Engineer: The target is a 4Fe-4S binding protein from Candidatus Aenigmatarchaeota archaeon: MPPIIVQEKCIGCGACVAVCPYQALEMDEDNIAELVIDKCKDDWSCVPVCPTEAVLKPPADFKVTKRVYTEKEIEQMGLIVKGTNAFWKEKKE

The starting binder is a nanobody, numbered sequentially along its chain: DVQLVESGGGLVQAGGSLRLSCAASGFTGSRTYMYWGRQAPGKGREWVSGIDVDYGGTAYASSVKGRFTISRDNAKNTLYLQMNNLKPEDTALYYCVKMDFDYYDYYPYPVYSMYWGQGTQVTVSS

The two are predicted to dock like this:
């Protein structure tokens, strides 16, 4: 399952792009890391090298459909960010 | 006390080539990533190319892919950027950056240190 990339947190260092053995990440013209979704093999090397927590591990049942997400989009999808992980918001009974 | 010294910049005609060097000294961290950035006059900093020192993975900005090649000589502890087919828009101060990462069980993400060189000027005339 591919990572969630948070646009507002990316500082443009390129570490996540360089470490991926499948070349499943690239830097866009604005120095934001973007996912090449169909190349990702769930390696997760990109998560621990991000110094600003911009590359997140999603919940197991989340389907990543965008190359990069805004913080607003993440909130609107019902996710909460804790460290390098994204979780589903708790449901009320 | 990590020190980074860039060299190899200069004035070159469009279509020409230059090879930048970044000599690194000192040891820190358990995992290292190095990259070249550049800054043109009046513009923000732009990431150019990076290398995972420990595993050898490389990456390039789309604007330089196919023209620039990053490499490292482990014996000399030196980072290189071979720049071919240079264009006026490549004119910038080029600087190398070293990022060292340390990981701890009680912390969800790495503790990192960044070290910057002074930069070397590349000027490409039309």
């Amino acid at each position: 399952m591919p990572p969630i990339i948070v646009q507002e947190k990316c500082i443009g260092c390129g570490a996540c792009v360089a470490v991926c053995p499948y070349q499943a990440l690239e830097m866009d013209e604005d120095n934001i890391a973007e996912l090449v979704i169909d190349k990702c093999k769930d390696d997760w090397s990109c998560v621990p090298v991000c110094p600003t927590e911009a590359v997140l591990k999603p919940p197991a049942d989340f389907k990543v459909t965008k190359r990069v997400y805004t913080e607003k989009e993440i909130e609107q999808m019902g996710l909460i960010v804790k460290g390098t992980n994204a979780f589903w918001k708790e449901k009320k009974e | 006390d990590v020190q980074l010294v860039e060299s190899g910049g200069g004035l070159v005609q469009a279509g020409g080539s230059l090879r930048l060097s970044c000599a690194a000294s000192g040891f820190t961290g358990s995992r290292t990533y190095m990259y070249w950035g550049r800054q043109a006059p009046g513009k923000g900093r732009e990431w150019v190319s990076g290398i995972d020192v420990d595993y050898g993975g490389t990456a390039y900005a789309s604007s330089v892919k196919g023209r620039f090649t990053i490499s490292r000589d482990n014996a000399k502890n030196t980072l290189y950027l071979q720049m071919n087919n240079l264009k006026p828009e490549d004119t910038a101060l080029y600087y190398c950056v070293k990022m060292d990462f340390d990981y701890y069980d009680y912390y969800p993400y790495p503790v990192y240190s960044m070290y910057w060189g002074q930069g070397t000027q590349v000027t490409v005339s039309s």

Analyst: Every structure here, and every verdict on whether binding rises, falls or holds, is computed rather than measured.

Engineer: The first round is D105Y in the binder's CDR3, where the aspartate has no stable contact with the target. Is binding preserved, improved or reduced?

Analyst: Preserved, in the prediction, so the starting design remains the current lead. The tyrosine finds no lasting partner either, which probably explains the tie. Binder M99 loses its contact with target C13 at no apparent cost.

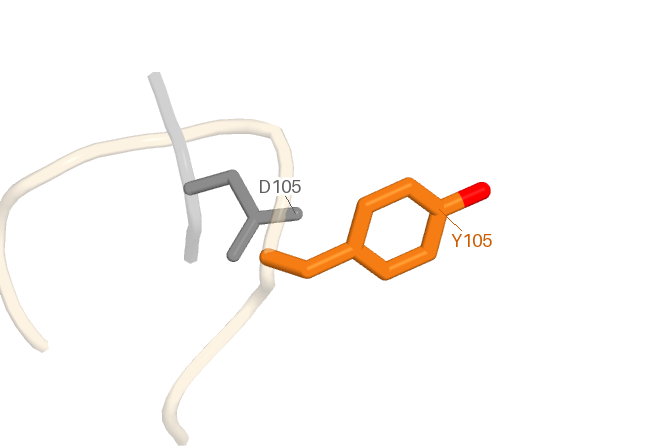
D105Y, with no target residue near enough to draw; close-ups show the old side chain in gray, the new in orange and target residues in blue. Throughout, dashed lines are the polar contacts of just the one model drawn; a bond that most other predictions lack is treated as absent in the text.

Engineer: Next is Y33Q in CDR1. The tyrosine hydrogen-bonds to the backbone of target C13 and G14 and rests against both, plus A15 and A18. Does the edit disrupt association?

Analyst: Yes, predicted association is disrupted, and Y33 stays. The variant has no reliable docked position. Glutamine can form hydrogen bonds, but it probably cannot replace a broad, rigid ring lying over these small residues.

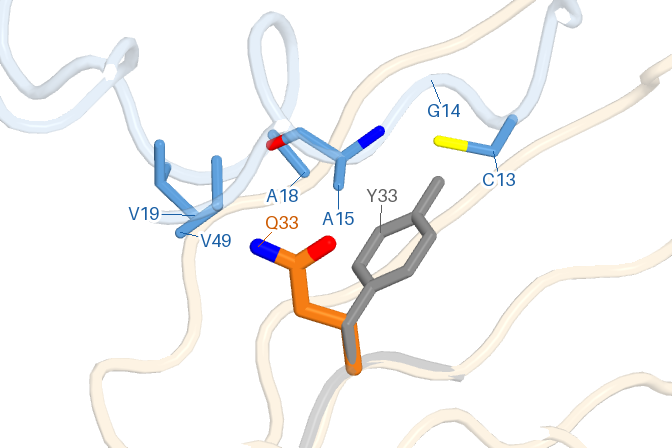
Y33Q overlaid on the earlier design's pose, with target C13, G14, A15 and A18.

Engineer: Y35V, also in CDR1, replaces a tyrosine that leans on target C13. Does that make a weaker binder?

Analyst: Yes, a far weaker one by prediction, so it is dropped. The binder cannot be placed with confidence. Valine is hydrophobic but may be too short to fill the space beside C13.

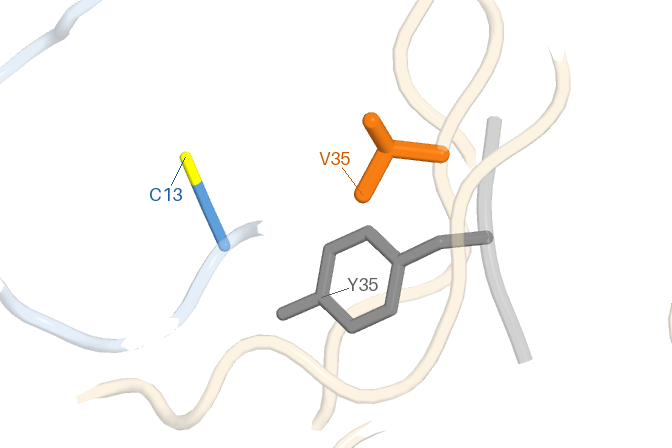
Y35V beside target C13.

Engineer: G57R is in CDR2, where the glycine only grazes target A18. Does it compromise binding relative to the current lead?

Analyst: No, it's a predicted improvement and becomes the current lead. The arginine brushes target A18, V19 and P21. Elsewhere, binder W47 gains contact with target V17, and binder Y112 meets target V49 and hydrogen-bonds to the P48 backbone. The arginine's own contacts are light, so the benefit may come from the whole interface seating better.

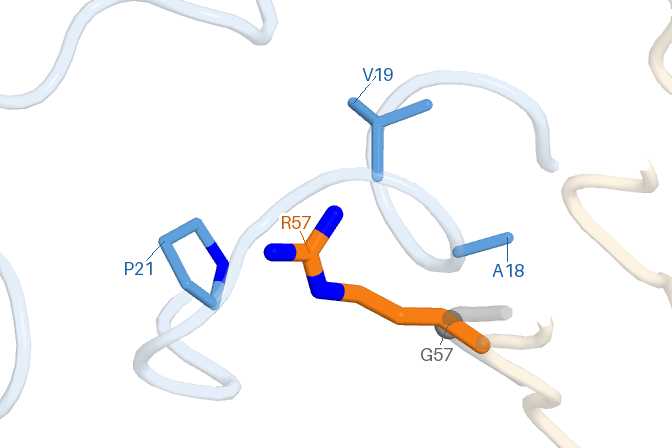
G57R with target A18, V19 and P21.

Engineer: Y35N returns to the binder tyrosine against target C13. Is binding preserved, improved or reduced?

Analyst: Greatly reduced, according to the prediction, so Y35 is kept. Asparagine hardly reaches C13. Binder Y33 also loses a hydrogen bond to the target A15 backbone, and binder R45 loses its backbone bond to target N31. With both smaller replacements failing, I infer that bulk here supports the surrounding interface.

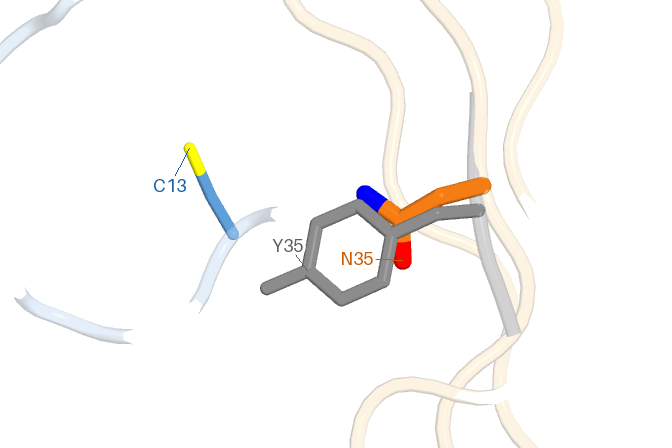
Y35N beside target C13.

Engineer: G50W in CDR2 replaces a glycine in faint contact with target A18. Does it disrupt association?

Analyst: Yes, the modelled association is severely disrupted, and the glycine stays. No dependable binding arrangement emerges. There is probably no room for an indole here, so a lightly touching glycine need not mark a space to fill.

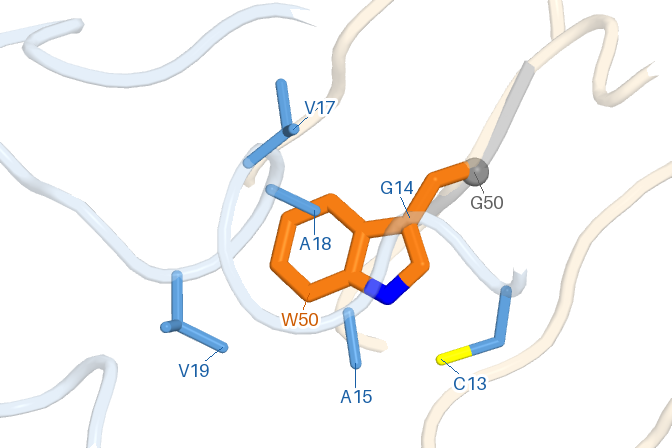
G50W overlaid on the earlier design's pose, with target C13, G14, A15, V17, A18 and V19.

Engineer: Now Y33L. In the current lead, this tyrosine hydrogen-bonds to the backbone of target C13, G14 and A15, and covers those residues and A18. Is the leucine version a weaker binder?

Analyst: Yes, it is expected to be much weaker and is set aside. Its placement on the target is uncertain. Leucine offers neither a flat ring nor a hydroxyl, which suggests that hydrophobicity alone is insufficient here.

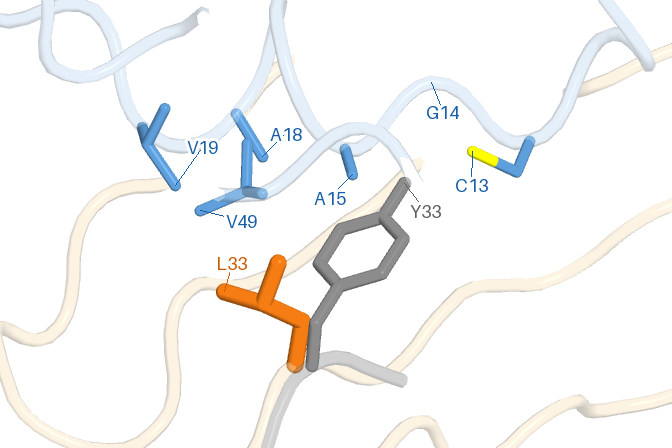
Y33L with target C13, G14, A15 and A18.

Engineer: Y112I is in CDR3. The tyrosine hydrogen-bonds to the backbone of target P48 and C50 and lies against V49, C50 and P51. Does the edit compromise binding?

Analyst: No, computed binding improves, and this is now the current lead. Isoleucine keeps contact with target V49 and P51 without either hydrogen bond. Binder R57 gains a hydrogen bond to the target V19 backbone, binder M99 reaches target A15, and binder Y109 reaches target V47. A compact aliphatic group may suit the valine and proline while letting other residues settle closer.

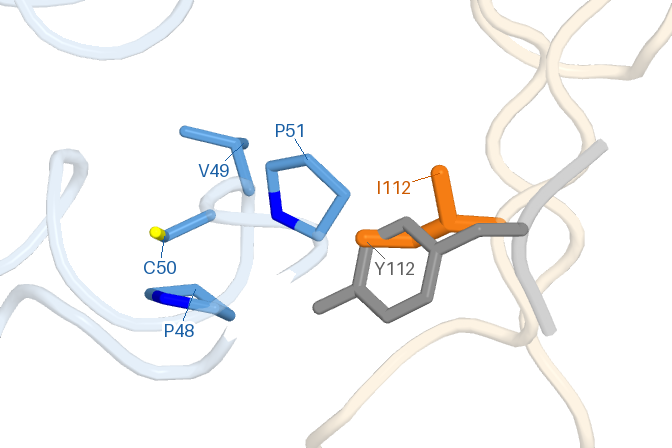
Y112I with target P48, V49, C50 and P51.

Engineer: Y33L comes up again, now with I112 present. The tyrosine bonds to the backbone of target C13 and G14 and contacts both, plus A15 and A18. Is binding preserved, improved or reduced?

Analyst: Sharply reduced in the prediction, so the tyrosine remains. Leucine sits against target A15 and V19, with no hold on C13 or G14. Binder A59 loses target A18, and binder Y109 loses target V47. Losing the anchor on that backbone plausibly loosens contacts farther away.

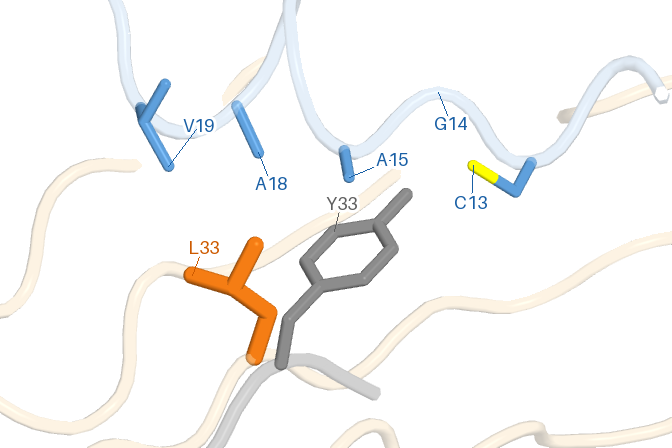
Y33L with target C13, G14, A15, A18 and V19.

Engineer: F101W enlarges a CDR3 ring that rests on target V49. Does it disrupt association?

Analyst: Yes, association is predicted to suffer, and F101 is retained. Tryptophan touches target A15 and V49 and hydrogen-bonds to the P48 and V49 backbone, while binder D52 gains contact with target V19. However, binder R57 loses its bond to V19, and binder Y109 loses target V47 and P48. The larger ring seems to win its contacts at its neighbors' expense.

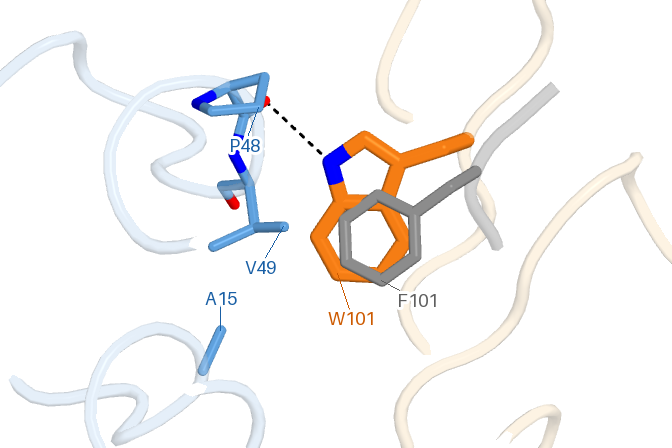
F101W with target A15, P48 and V49.

Engineer: D52Y in CDR2 replaces an aspartate that just skims target A18 and V19. Does it make a weaker binder?

Analyst: No, a stronger one by prediction, and it takes over as the current lead. The tyrosine lies against target A15, A18 and V19 and hydrogen-bonds to the A15 backbone. A ring probably suits this nonpolar helical surface better than a short, charged side chain.

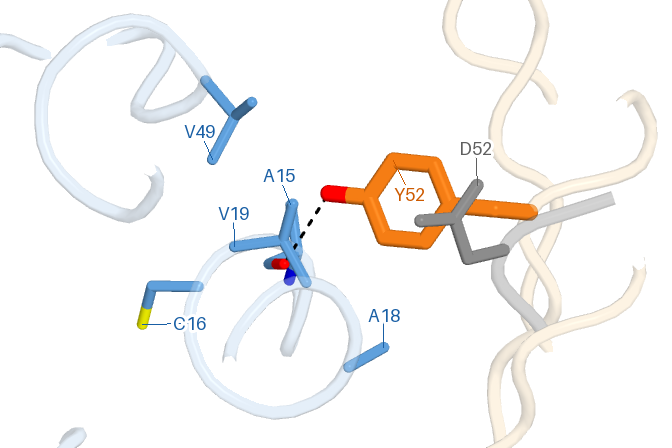
D52Y with target A15, C16, A18, V19 and V49.

Engineer: S113Y changes a CDR3 serine with no consistent target contact. Does it compromise binding relative to the current lead?

Analyst: No, predicted binding roughly matches it, and the edit is not carried forward. The tyrosine also fails to engage the target, so its added surface presumably goes unused.

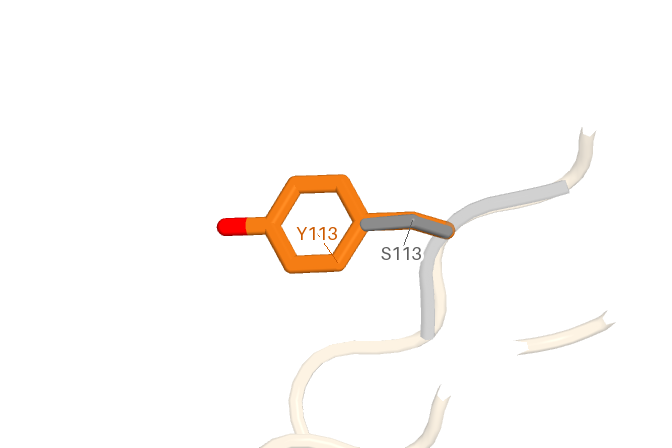
S113Y, with no target residue close enough to be drawn.

Engineer: Y109L is in CDR3, where the tyrosine touches target V47, P48 and T84. Is binding preserved, improved or reduced?

Analyst: Preserved, as modelled, so the current lead is unchanged. Leucine keeps P48 and T84 but gives up V47. Neither the ring nor that contact appears essential.

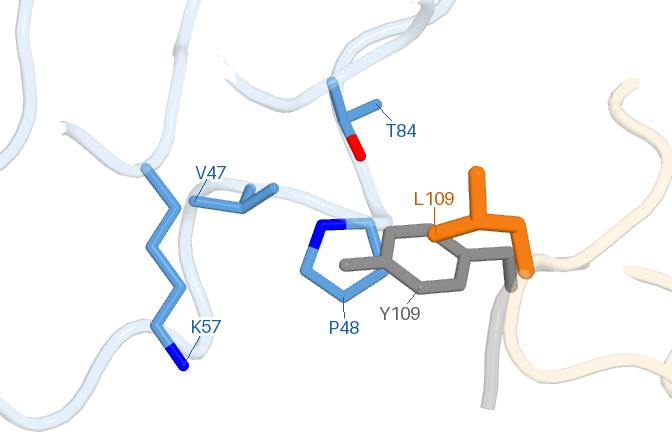
Y109L with target V47, P48, K57 and T84.

Engineer: Y35F removes only the hydroxyl from the binder tyrosine against target C13. Does that disrupt association?

Analyst: No, computed association is essentially unaffected, and the current lead keeps Y35. Phenylalanine maintains the C13 contact. Set beside valine and asparagine, this points to the ring as the important part and the hydroxyl as dispensable.

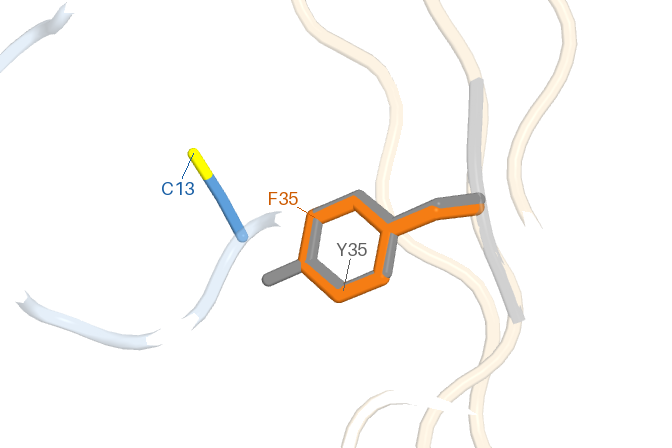
Y35F beside target C13.

Engineer: Y52K replaces the CDR2 tyrosine that covers target A15, A18 and V19 and bonds to the A15 backbone. Is the result a weaker binder?

Analyst: Yes, the prediction is far weaker, so Y52 stays. Lysine makes no persistent contact, and binder R57 no longer rests on target A18 and V19. Like aspartate, it seems a poor match for a nonpolar patch, and its charge may also repel the nearby R57.

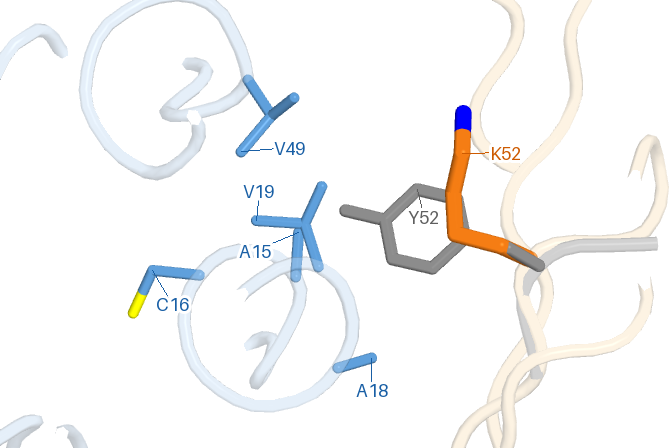
Y52K with target A15, C16, A18, V19 and V49.

Engineer: Y33Q returns, this time alongside R57, I112 and Y52. The tyrosine bonds to the backbone of target C13 and G14 and lies on G14, A15 and A18. Does the edit compromise binding?

Analyst: Yes, it badly compromises predicted binding and is discarded. Again there is no trustworthy docked structure. The gains elsewhere apparently cannot make up for this tyrosine.

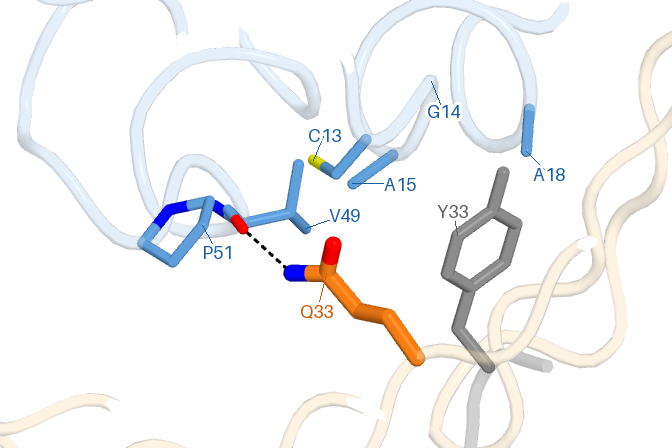
Y33Q with target C13, G14, A15 and A18.

Engineer: Y109R puts a charge in place of the binder tyrosine that meets target V47, P48 and T84. Is binding preserved, improved or reduced?

Analyst: It is expected to be preserved, and Y109 stays. Arginine trades those contacts for one with target E53 and a hydrogen bond to the target C50 backbone. With leucine also tolerated, this position seems able to use different parts of the nearby surface about equally well.

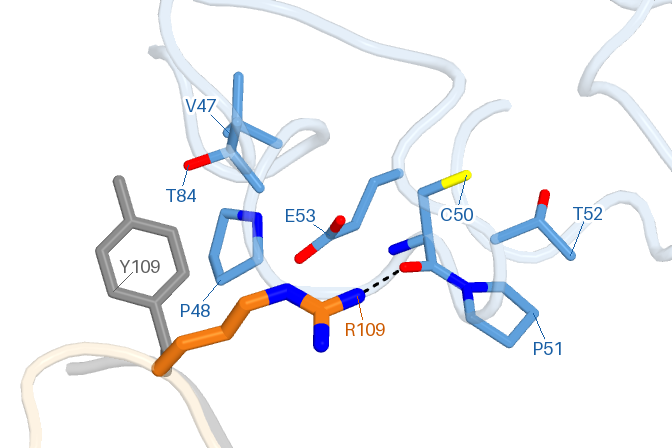
Y109R with target V47, P48, C50, E53 and T84.

Engineer: Which design comes out best overall?

Analyst: The one carrying G57R, Y112I and D52Y. It is predicted to bind far better than the start, and its modelled interface is confident. Its sequence is: DVQLVESGGGLVQAGGSLRLSCAASGFTGSRTYMYWGRQAPGKGREWVSGIYVDYGRTAYASSVKGRFTISRDNAKNTLYLQMNNLKPEDTALYYCVKMDFDYYDYYPYPVISMYWGQGTQVTVSS

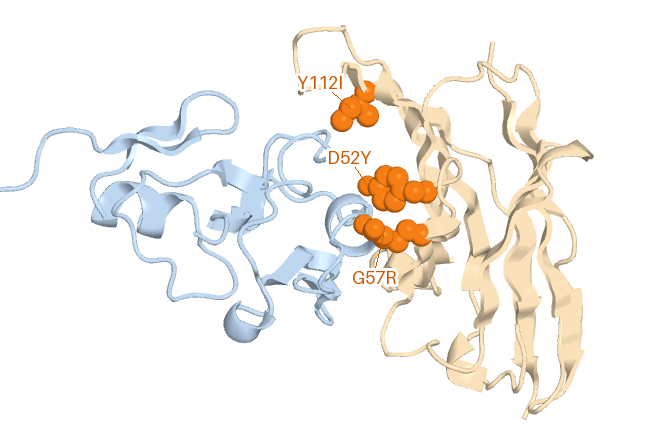
The final complex, with the target pale blue, the binder pale orange and the side chains that differ from the start as orange spheres.

Engineer: What does this target want from a binder?

Analyst: The predictions favor covering two largely nonpolar stretches of the target, C13 to P21 and V47 to P51, with hydrogen bonds directed at the backbone.

On the first, they favor tyrosine at binder positions 33 and 52, each offering a ring and a hydrogen bond, and tyrosine or phenylalanine at 35. Arginine is preferred to glycine at 57, where it reaches the target V19 backbone. Binder W47, A59 and R45 also contact the target, though no edit tests them.

On the second, they favor moderate hydrophobic bulk: isoleucine over tyrosine at binder position 112, and phenylalanine over tryptophan at 101. Binder M99 bridges the two stretches. Position 109 accepts tyrosine, leucine or arginine, while tyrosines at 105 and 113 add nothing.

The predictions argue against removing the rings at binder positions 33 and 35, placing aspartate or lysine at 52, or crowding position 50 with tryptophan. They favor side chains that fit together over those that gain contacts by displacing their neighbors.